# Editing a minibinder against UPF0235 protein F4Y49_07745

The target was UPF0235 protein F4Y49_07745.

Target sequence: MNLDIRVQPRASRNSVEIGGDGTVRVRVTTPPDRGKANDAVVKLLAKRLGISRSAVRIVRGHTSRSKVVRISGMDREDAIRLIRGA

Starting binder sequence: SELEKLWDKFAKVYDKYEEKYEKEGRSDLVKEGDEIFDKFELAYIEKDYEEMLERLEELKEFVEENQ

The two are predicted to dock like this:
């Protein structure tokens, strides 16, 4: 399934949260370097969802703060539940 | 560097008001602030200090207008 995310690089801490509009907001401490920030996003999402990095792939927005991520092997409801911490 | 210092200043303004707007249910204002951040990030990547300053001022004005 595809997940729309909003990324903030060079943040004070790593985090994954749900915004008020349902957008998944991802903070990474890495600089706004296209390759490093994207790698950190994939790593953080995979860890939060308890899945391998290979199940998380940026499919759109590689150079944008607004990205689309493909999550394999998990539906949207389960992914959102894990991000909320329930 | 001067660019990183300006990034940190912008991020502090953004984070404070993004948290406020989320708490108030103002997703429209969060989205508008994100559009300013997009221009700011592009300016940072291009090492355009003057454009970064303009986006910081734009963000400050945006926040002031929507208190």
């Amino acid at each position: 399934m595809n997940l729309d995310i909003r990324v903030q690089p060079r943040a004070s801490r790593n985090s994954v949260e749900i915004g008020g509009d349902g957008t998944v907001r991802v903070r990474v401490t890495t600089p706004p370097d296209r390759g490093k920030a994207n790698d950190a996003v994939v790593k953080l999402l995979a860890k939060r969802l308890g899945i391998s990095r290979s199940a998380v792939r940026i499919v759109r927005g590689h150079t944008s703060r607004s990205k689309v991520v493909r999550i394999s092997g998990m539906d949207r409801e389960d992914a959102i539940r894990l991000i909320r911490g329930a | 560097s001067e660019l990183e210092k300006l990034w940190d200043k912008f991020a502090k303004v953004y984070d404070k008001y993004e948290e406020k707007y989320e708490k108030e249910g103002r997703s429209d204002l969060v989205k508008e602030g994100d559009e300013i951040f997009d221009k700011f990030e592009l300016a940072y990547i291009e090492k355009d200090y003057e454009e970064m300053l303009e986006r910081l001022e734009e963000l400050k004005e945006f926040v002031e207008e929507n208190q």

All structures and binding effects described here came from computation rather than measurement.

## Mutant 1: D38N

In the binder's second helix, D38 formed salt bridges with target R6 and R65. With D38N, predicted affinity was lower than that of the starting design, which remained the current lead. The mutant could not be placed reliably on the target. Asparagine keeps the size of aspartate but lacks its charge, so the two arginines probably favored an acidic partner.

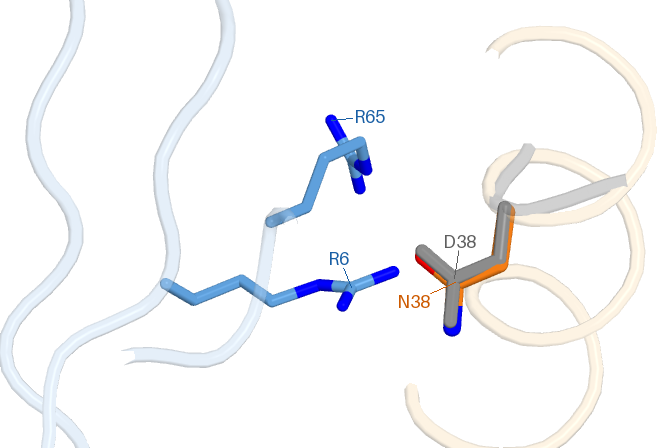
D38N laid onto the earlier design's pose, with the old side chain in gray, the new one in orange, and target R6 and R65 in blue. Only one of the repeated predictions is pictured each time, with dashes for its possible hydrogen bonds; the description keeps to bonds found in a majority of the models.

## Mutant 2: E41F

Binder E41, also in helix 2, lay against target P32 and R65. Modelled binding improved with E41F, and this mutant became the current lead. The ring rested on target P9 and R65. Since the glutamate had made no salt bridge, a nonpolar face able to cover proline and the long arginine side chain plausibly suited the site better.

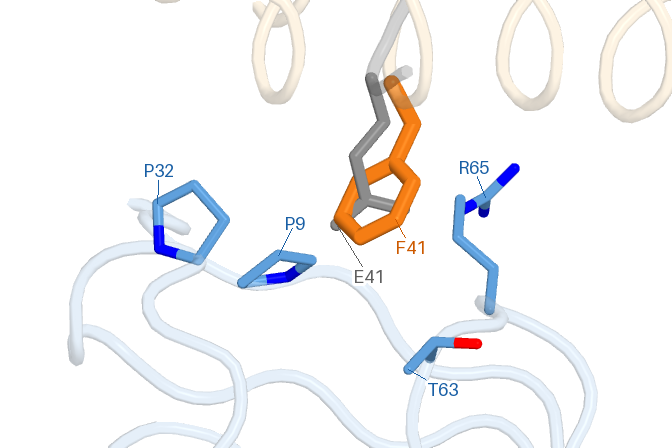
E41F with target P9, P32, T63 and R65.

## Mutant 3: E22Y

In helix 1, binder E22 hydrogen-bonded to the backbone of target G20. All told, the E22Y mutant was predicted to bind far more weakly than the current lead, and it was dropped. No dependable bound arrangement emerged. The bulky ring may have been unable to replace a carboxylate next to the target backbone.

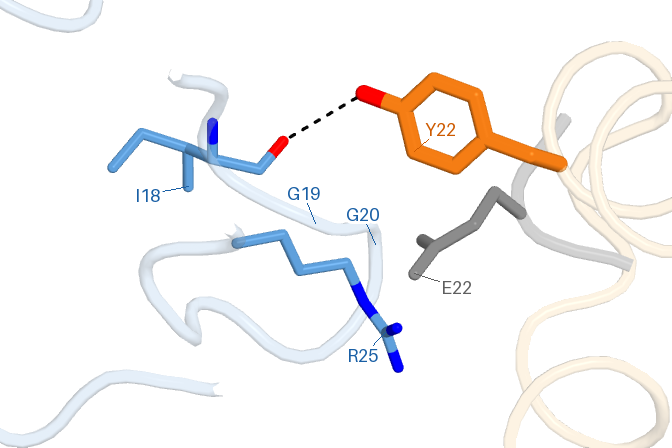
E22Y with target I18, G19, G20 and R25.

## Mutant 4: E22F

E22F replaced the same binder glutamate, the partner of the target G20 backbone, with phenylalanine. There was reason to expect far weaker binding, so the current lead stood. Again, the binder's placement was uncertain. The shared result of both rings suggested that the trouble lay in added bulk or the missing carboxylate, rather than in tyrosine's hydroxyl.

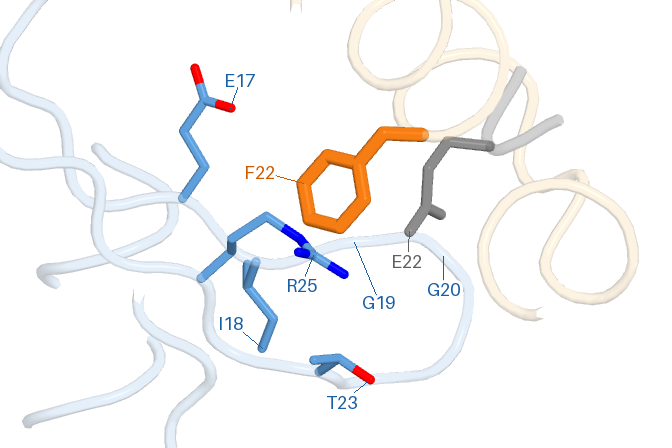
E22F with target E17, I18, G19, G20, T23 and R25.

## Mutant 5: W7F

Next came W7F, at a helix 1 tryptophan that touched target P9, R10 and P32. It helped predicted binding and joined the current lead. F7 kept all three partners, so the smaller ring may have fitted them more comfortably.

Other contacts shifted too. Binder D15 gained a hydrogen bond to target S12, and binder E19 a salt bridge with target R13. Binder E4 left target R10 and lay near the like-charged target D33, while binder D34 and F37 lost their packing against target R6 and Q8, respectively.

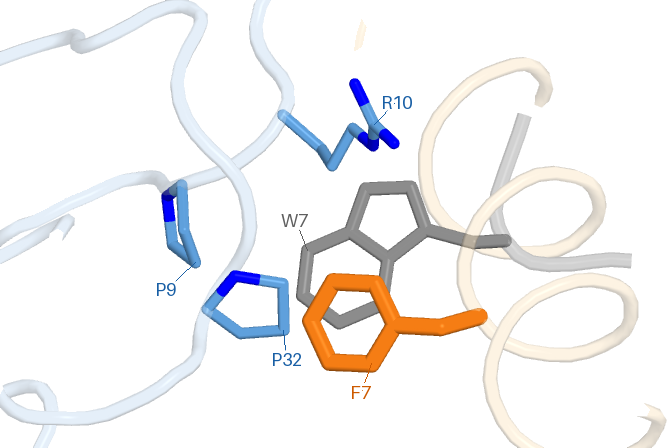
W7F with target P9, R10 and P32.

## Mutant 6: F37Y

Binder F37, in helix 2, sat against target P9 and R65. The computed affinity of the F37Y mutant was lower than that of the current lead, and the edit was set aside. Tyrosine still met R65 and hydrogen-bonded to the P9 backbone, but a backbone hydrogen bond between binder D34 and target R65 disappeared. Accommodating the hydroxyl perhaps cost more than its new bond repaid.

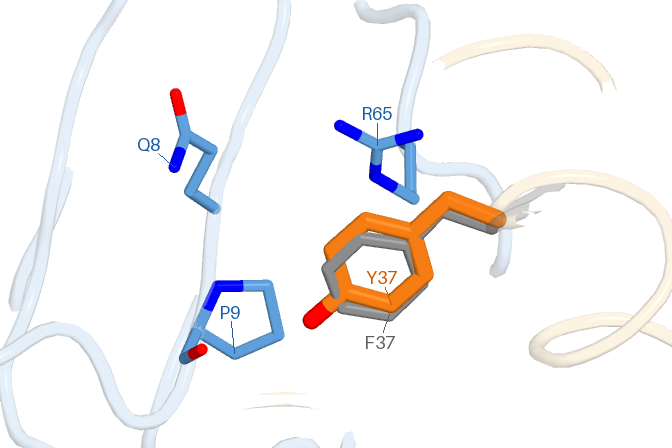
F37Y with target Q8, P9 and R65.

## Mutant 7: A11N

Binder A11, in helix 1, touched target R10. Relative to the current lead, predicted binding stayed about the same with A11N, and the mutant was not adopted. The asparagine hydrogen-bonded to target Q8 and the backbone of P9 and R10, while binder E4 and F37 regained their packing against target R10 and Q8, respectively. However, the links from binder D15 to target S12 and from binder E19 to target R13 were lost, possibly cancelling the gains.

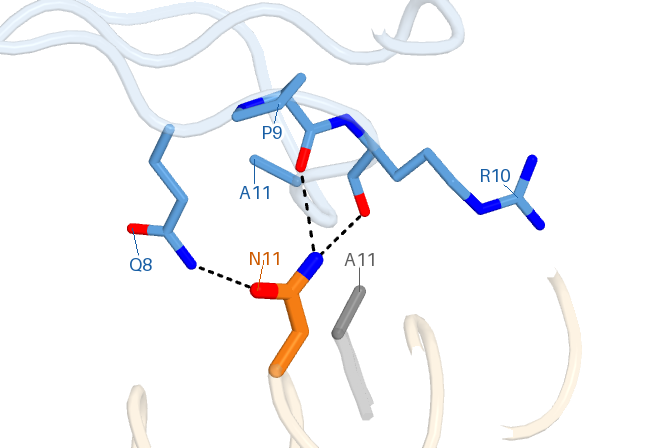
Binder edit A11N with target Q8, P9, R10 and A11.

## Mutant 8: D34Y

From helix 2, binder D34 formed salt bridges with target R6, R25 and R65, plus a backbone hydrogen bond with R65. Overall, the D34Y mutant was modelled as binding far more weakly, and it was rejected. Tyrosine lay against R6 and R25 and kept the backbone bond, but the salt bridges vanished, as did the hydrogen bond from binder Y14 to target R25. Packing apparently could not substitute for negative charge amid these arginines.

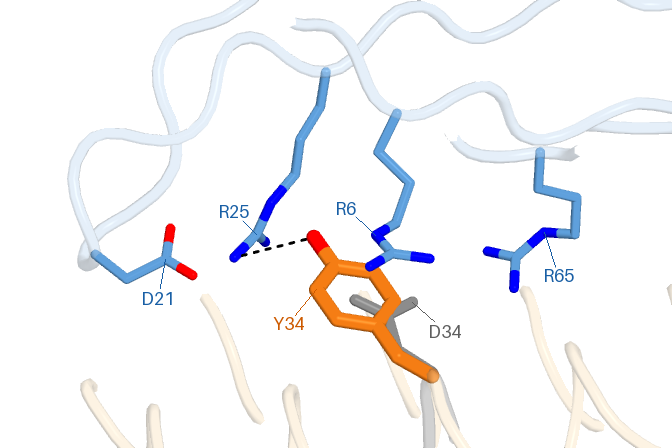
D34Y with target R6, D21, R25 and R65.

## Mutant 9: D15I

Binder D15, in helix 1, hydrogen-bonded to target Q8 and S12. D15I was expected to weaken binding and was not kept. Isoleucine, whose side chain cannot make such bonds, leaned on target A11 and S12. Binder E19 gained a hydrogen bond to target S12 and binder S27 settled against target G20, but target R25 lost its links to binder Y14 and E18. The polar losses likely outweighed the new contacts.

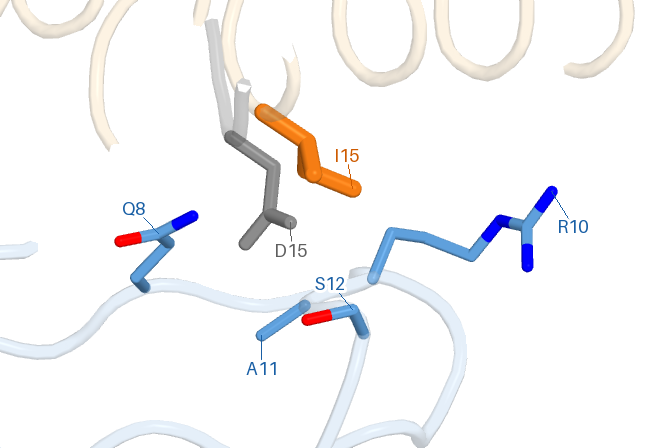
D15I with target Q8, R10, A11 and S12.

## Mutant 10: E35Q

The next edit, E35Q, neutralized a helix 2 glutamate that had no lasting contact with the target. It left predicted binding essentially unchanged, and the current lead was retained. Glutamine found no steady partner either. Negative charge on this helix thus seemed to matter mainly where it met a target arginine.

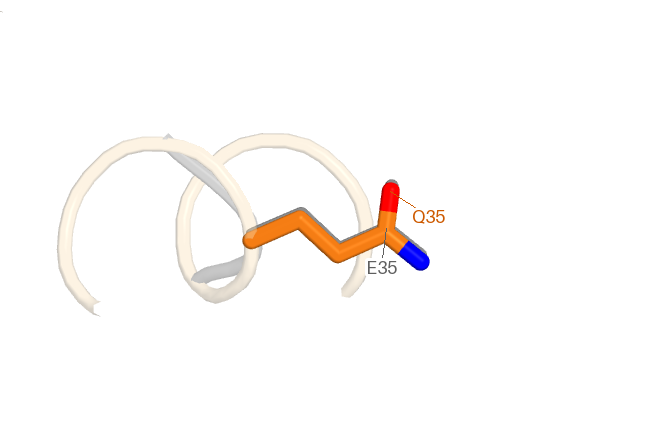
E35Q, with no target residue near enough to be drawn.

## Mutant 11: F37D

F37D put an acid in place of the binder ring that lay on target P9 and R65. Predicted affinity was far lower than that of the current lead, so F37 stayed. The aspartate formed salt bridges with target R6 and R65 and still rested against R65, but no longer against P9. Binder Y14 and D34 gained contacts with target R6, while Y14 lost its bond to target R25 and D34 its bonds to target R65. The new acid may have competed with an existing network while sacrificing the ring's packing.

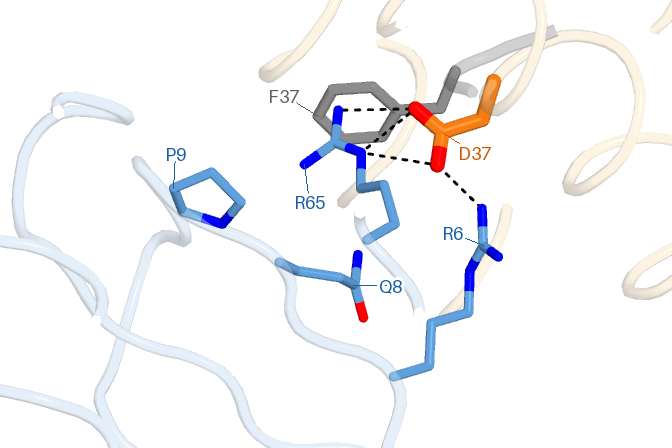
F37D with target R6, Q8, P9 and R65.

## Mutant 12: Y44T

Binder Y44, in helix 2, covered target P32 and hydrogen-bonded to target D33. With Y44T, computed binding deteriorated sharply, and the edit was discarded. Threonine made no persistent contact and was probably too short to reach either partner. Binder E4 was no longer close to the like-charged target D33, but any relief evidently fell short of the loss.

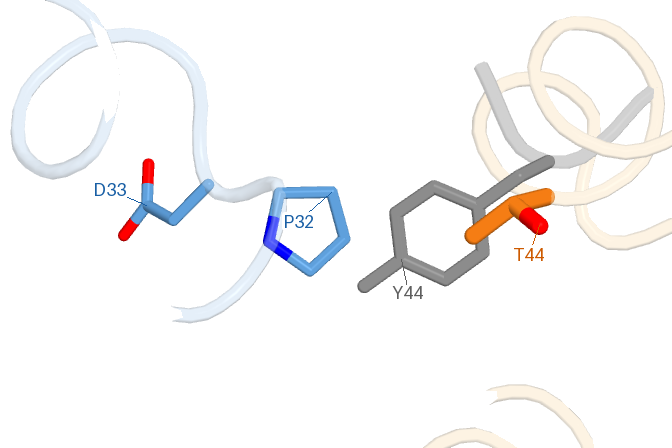
Y44T with target P32 and D33.

## Mutant 13: F37A

F37A trimmed the binder side chain touching target P9 and R65 to a methyl group. On balance, the mutant was predicted to bind much more weakly, leaving the current lead in place. Alanine only grazed R65, although binder Y14 gained a hydrogen bond to that arginine and binder D15 a salt bridge with target R27. Together, the three edits at this position pointed to a preference for a large, wholly nonpolar side chain.

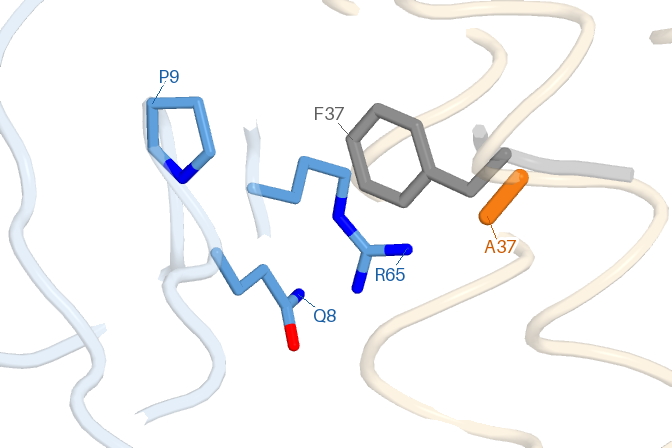
F37A with target Q8, P9 and R65.

## Mutant 14: E4L+A11N+S27H

In helix 1, binder E4 sat near the like-charged target D33, and binder A11 touched target R10. In helix 2, binder S27 just brushed target G20 and D21. There were grounds to expect stronger binding from E4L+A11N+S27H, and all three edits entered the current lead.

L4 nestled against target R10 and P32, N11 hydrogen-bonded to target Q8 and the P9 and R10 backbone, and H27 lay against target G20 and D21. Binder D34 and F37 recovered their packing against target R6 and Q8, respectively. Against this, the links to target S12 and R13 were lost, and binder E22 came near the like-charged target D21. Because A11N alone had been neutral, the gain may have involved relieved repulsion and fuller packing from the other edits, but no single edit could be credited.

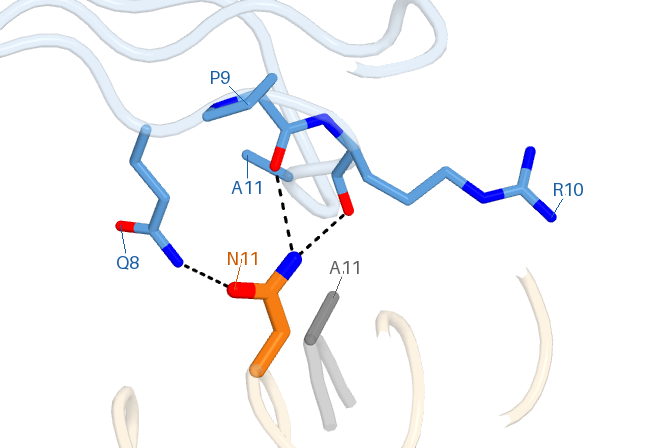
Binder edit A11N, from E4L+A11N+S27H, with target Q8, P9, R10 and A11.

## Mutant 15: Y44K

Y44K placed lysine where the binder's tyrosine lay on target P32 and hydrogen-bonded to target D33. It greatly hurt predicted binding and was not carried forward. Lysine could in principle pair with D33, but no trustworthy complex was obtained. As with threonine, losing the ring against proline and its hydrogen-bonding hydroxyl was a likely cause.

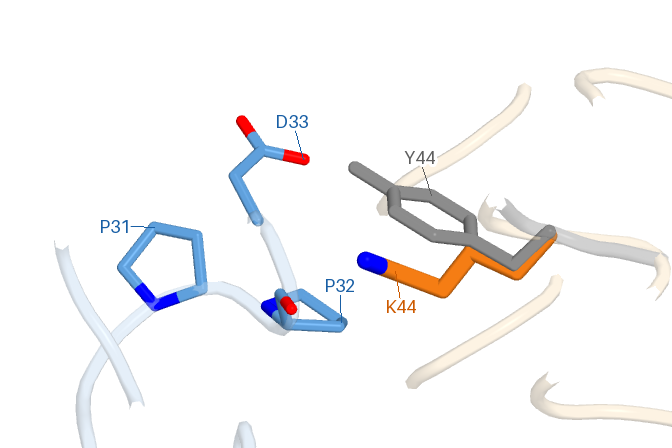
Y44K laid onto the earlier design's pose, with target P31, P32 and D33.

## Mutant 16: L4V+N11F+I45V

Binder L4 touched target R10 and P32, binder N11 hydrogen-bonded to target Q8, P9 and R10, and binder I45, in helix 2, skimmed target T63. The modelled affinity of L4V+N11F+I45V was far below that of the current lead, and none of the edits was kept. The new contacts could not be assigned with confidence. N11F was a plausible cause, since it exchanged a hydrogen-bonding amide for a bulky ring, but its effect could not be separated from those of the two valines.

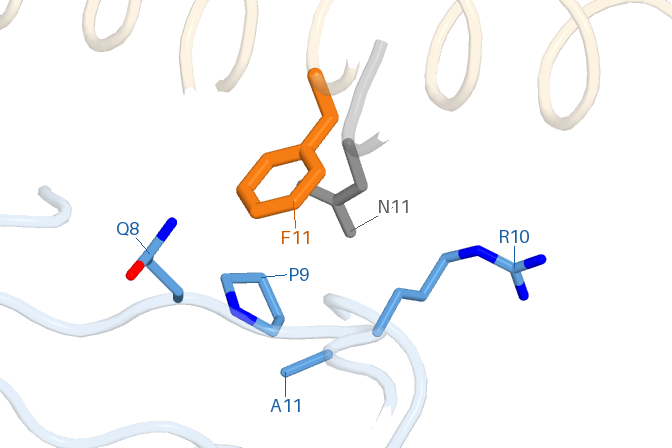
N11F, from L4V+N11F+I45V, with target Q8, P9, R10 and A11.

## Mutant 17: G33A

Binder G33 lay within helix 2 and had no stable contact with the target. Relative to the current lead, predicted binding improved with G33A, and the edit was kept. Alanine made no stable contact either, so the contacts did not explain the gain. Alanine favors helices more than glycine does, and it may have steadied the helix next to binder D34.

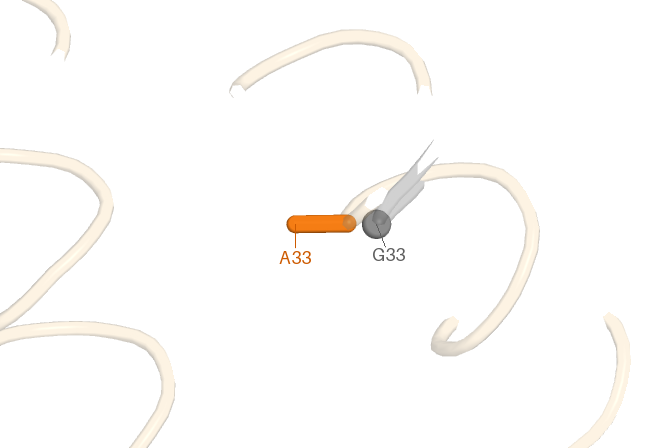
G33A, with no target residue near enough to be drawn.

## The final design and what the target favored

Mutant 17 was the best design overall. It carried E4L+W7F+A11N+S27H+G33A+E41F and was predicted to bind far better than the starting design, with a confidently modelled interface.

Final binder sequence: SELLKLFDKFNKVYDKYEEKYEKEGRHDLVKEADEIFDKFFLAYIEKDYEEMLERLEELKEFVEENQ

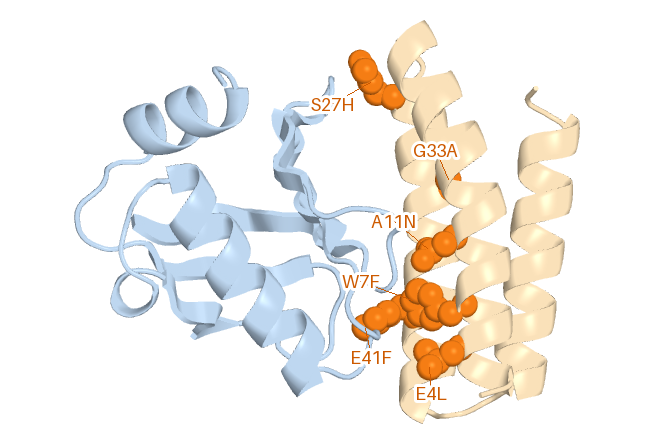
The whole final complex, with the target in pale blue, the binder in pale orange, and side chains that differ from the start as orange spheres.

The predictions favored acids facing the target's arginines. Binder D34 and D38 paired with target R6 and R65, and D34 also with target R25. Binder E18 paired with target R27 and binder Y14 hydrogen-bonded to target R25, although neither position was varied.

Around target P9, R10, P32 and R65, the predictions favored nonpolar packing, with phenylalanine at binder positions 7, 37 and 41 and a tyrosine at 44 that also reached target D33. Polar side chains were preferred at binder D15, beside target Q8, and at binder E22, beside the target G20 backbone. Binder L4, N11 and H27 were favored as a group, and alanine was preferred to glycine at binder position 33.

The changes to avoid, by these predictions, were removing the charge at binder position 34 or 38, placing a ring at 22 or isoleucine at 15, giving up the ring at 37 or 44, and adding a hydroxyl to the ring at 37.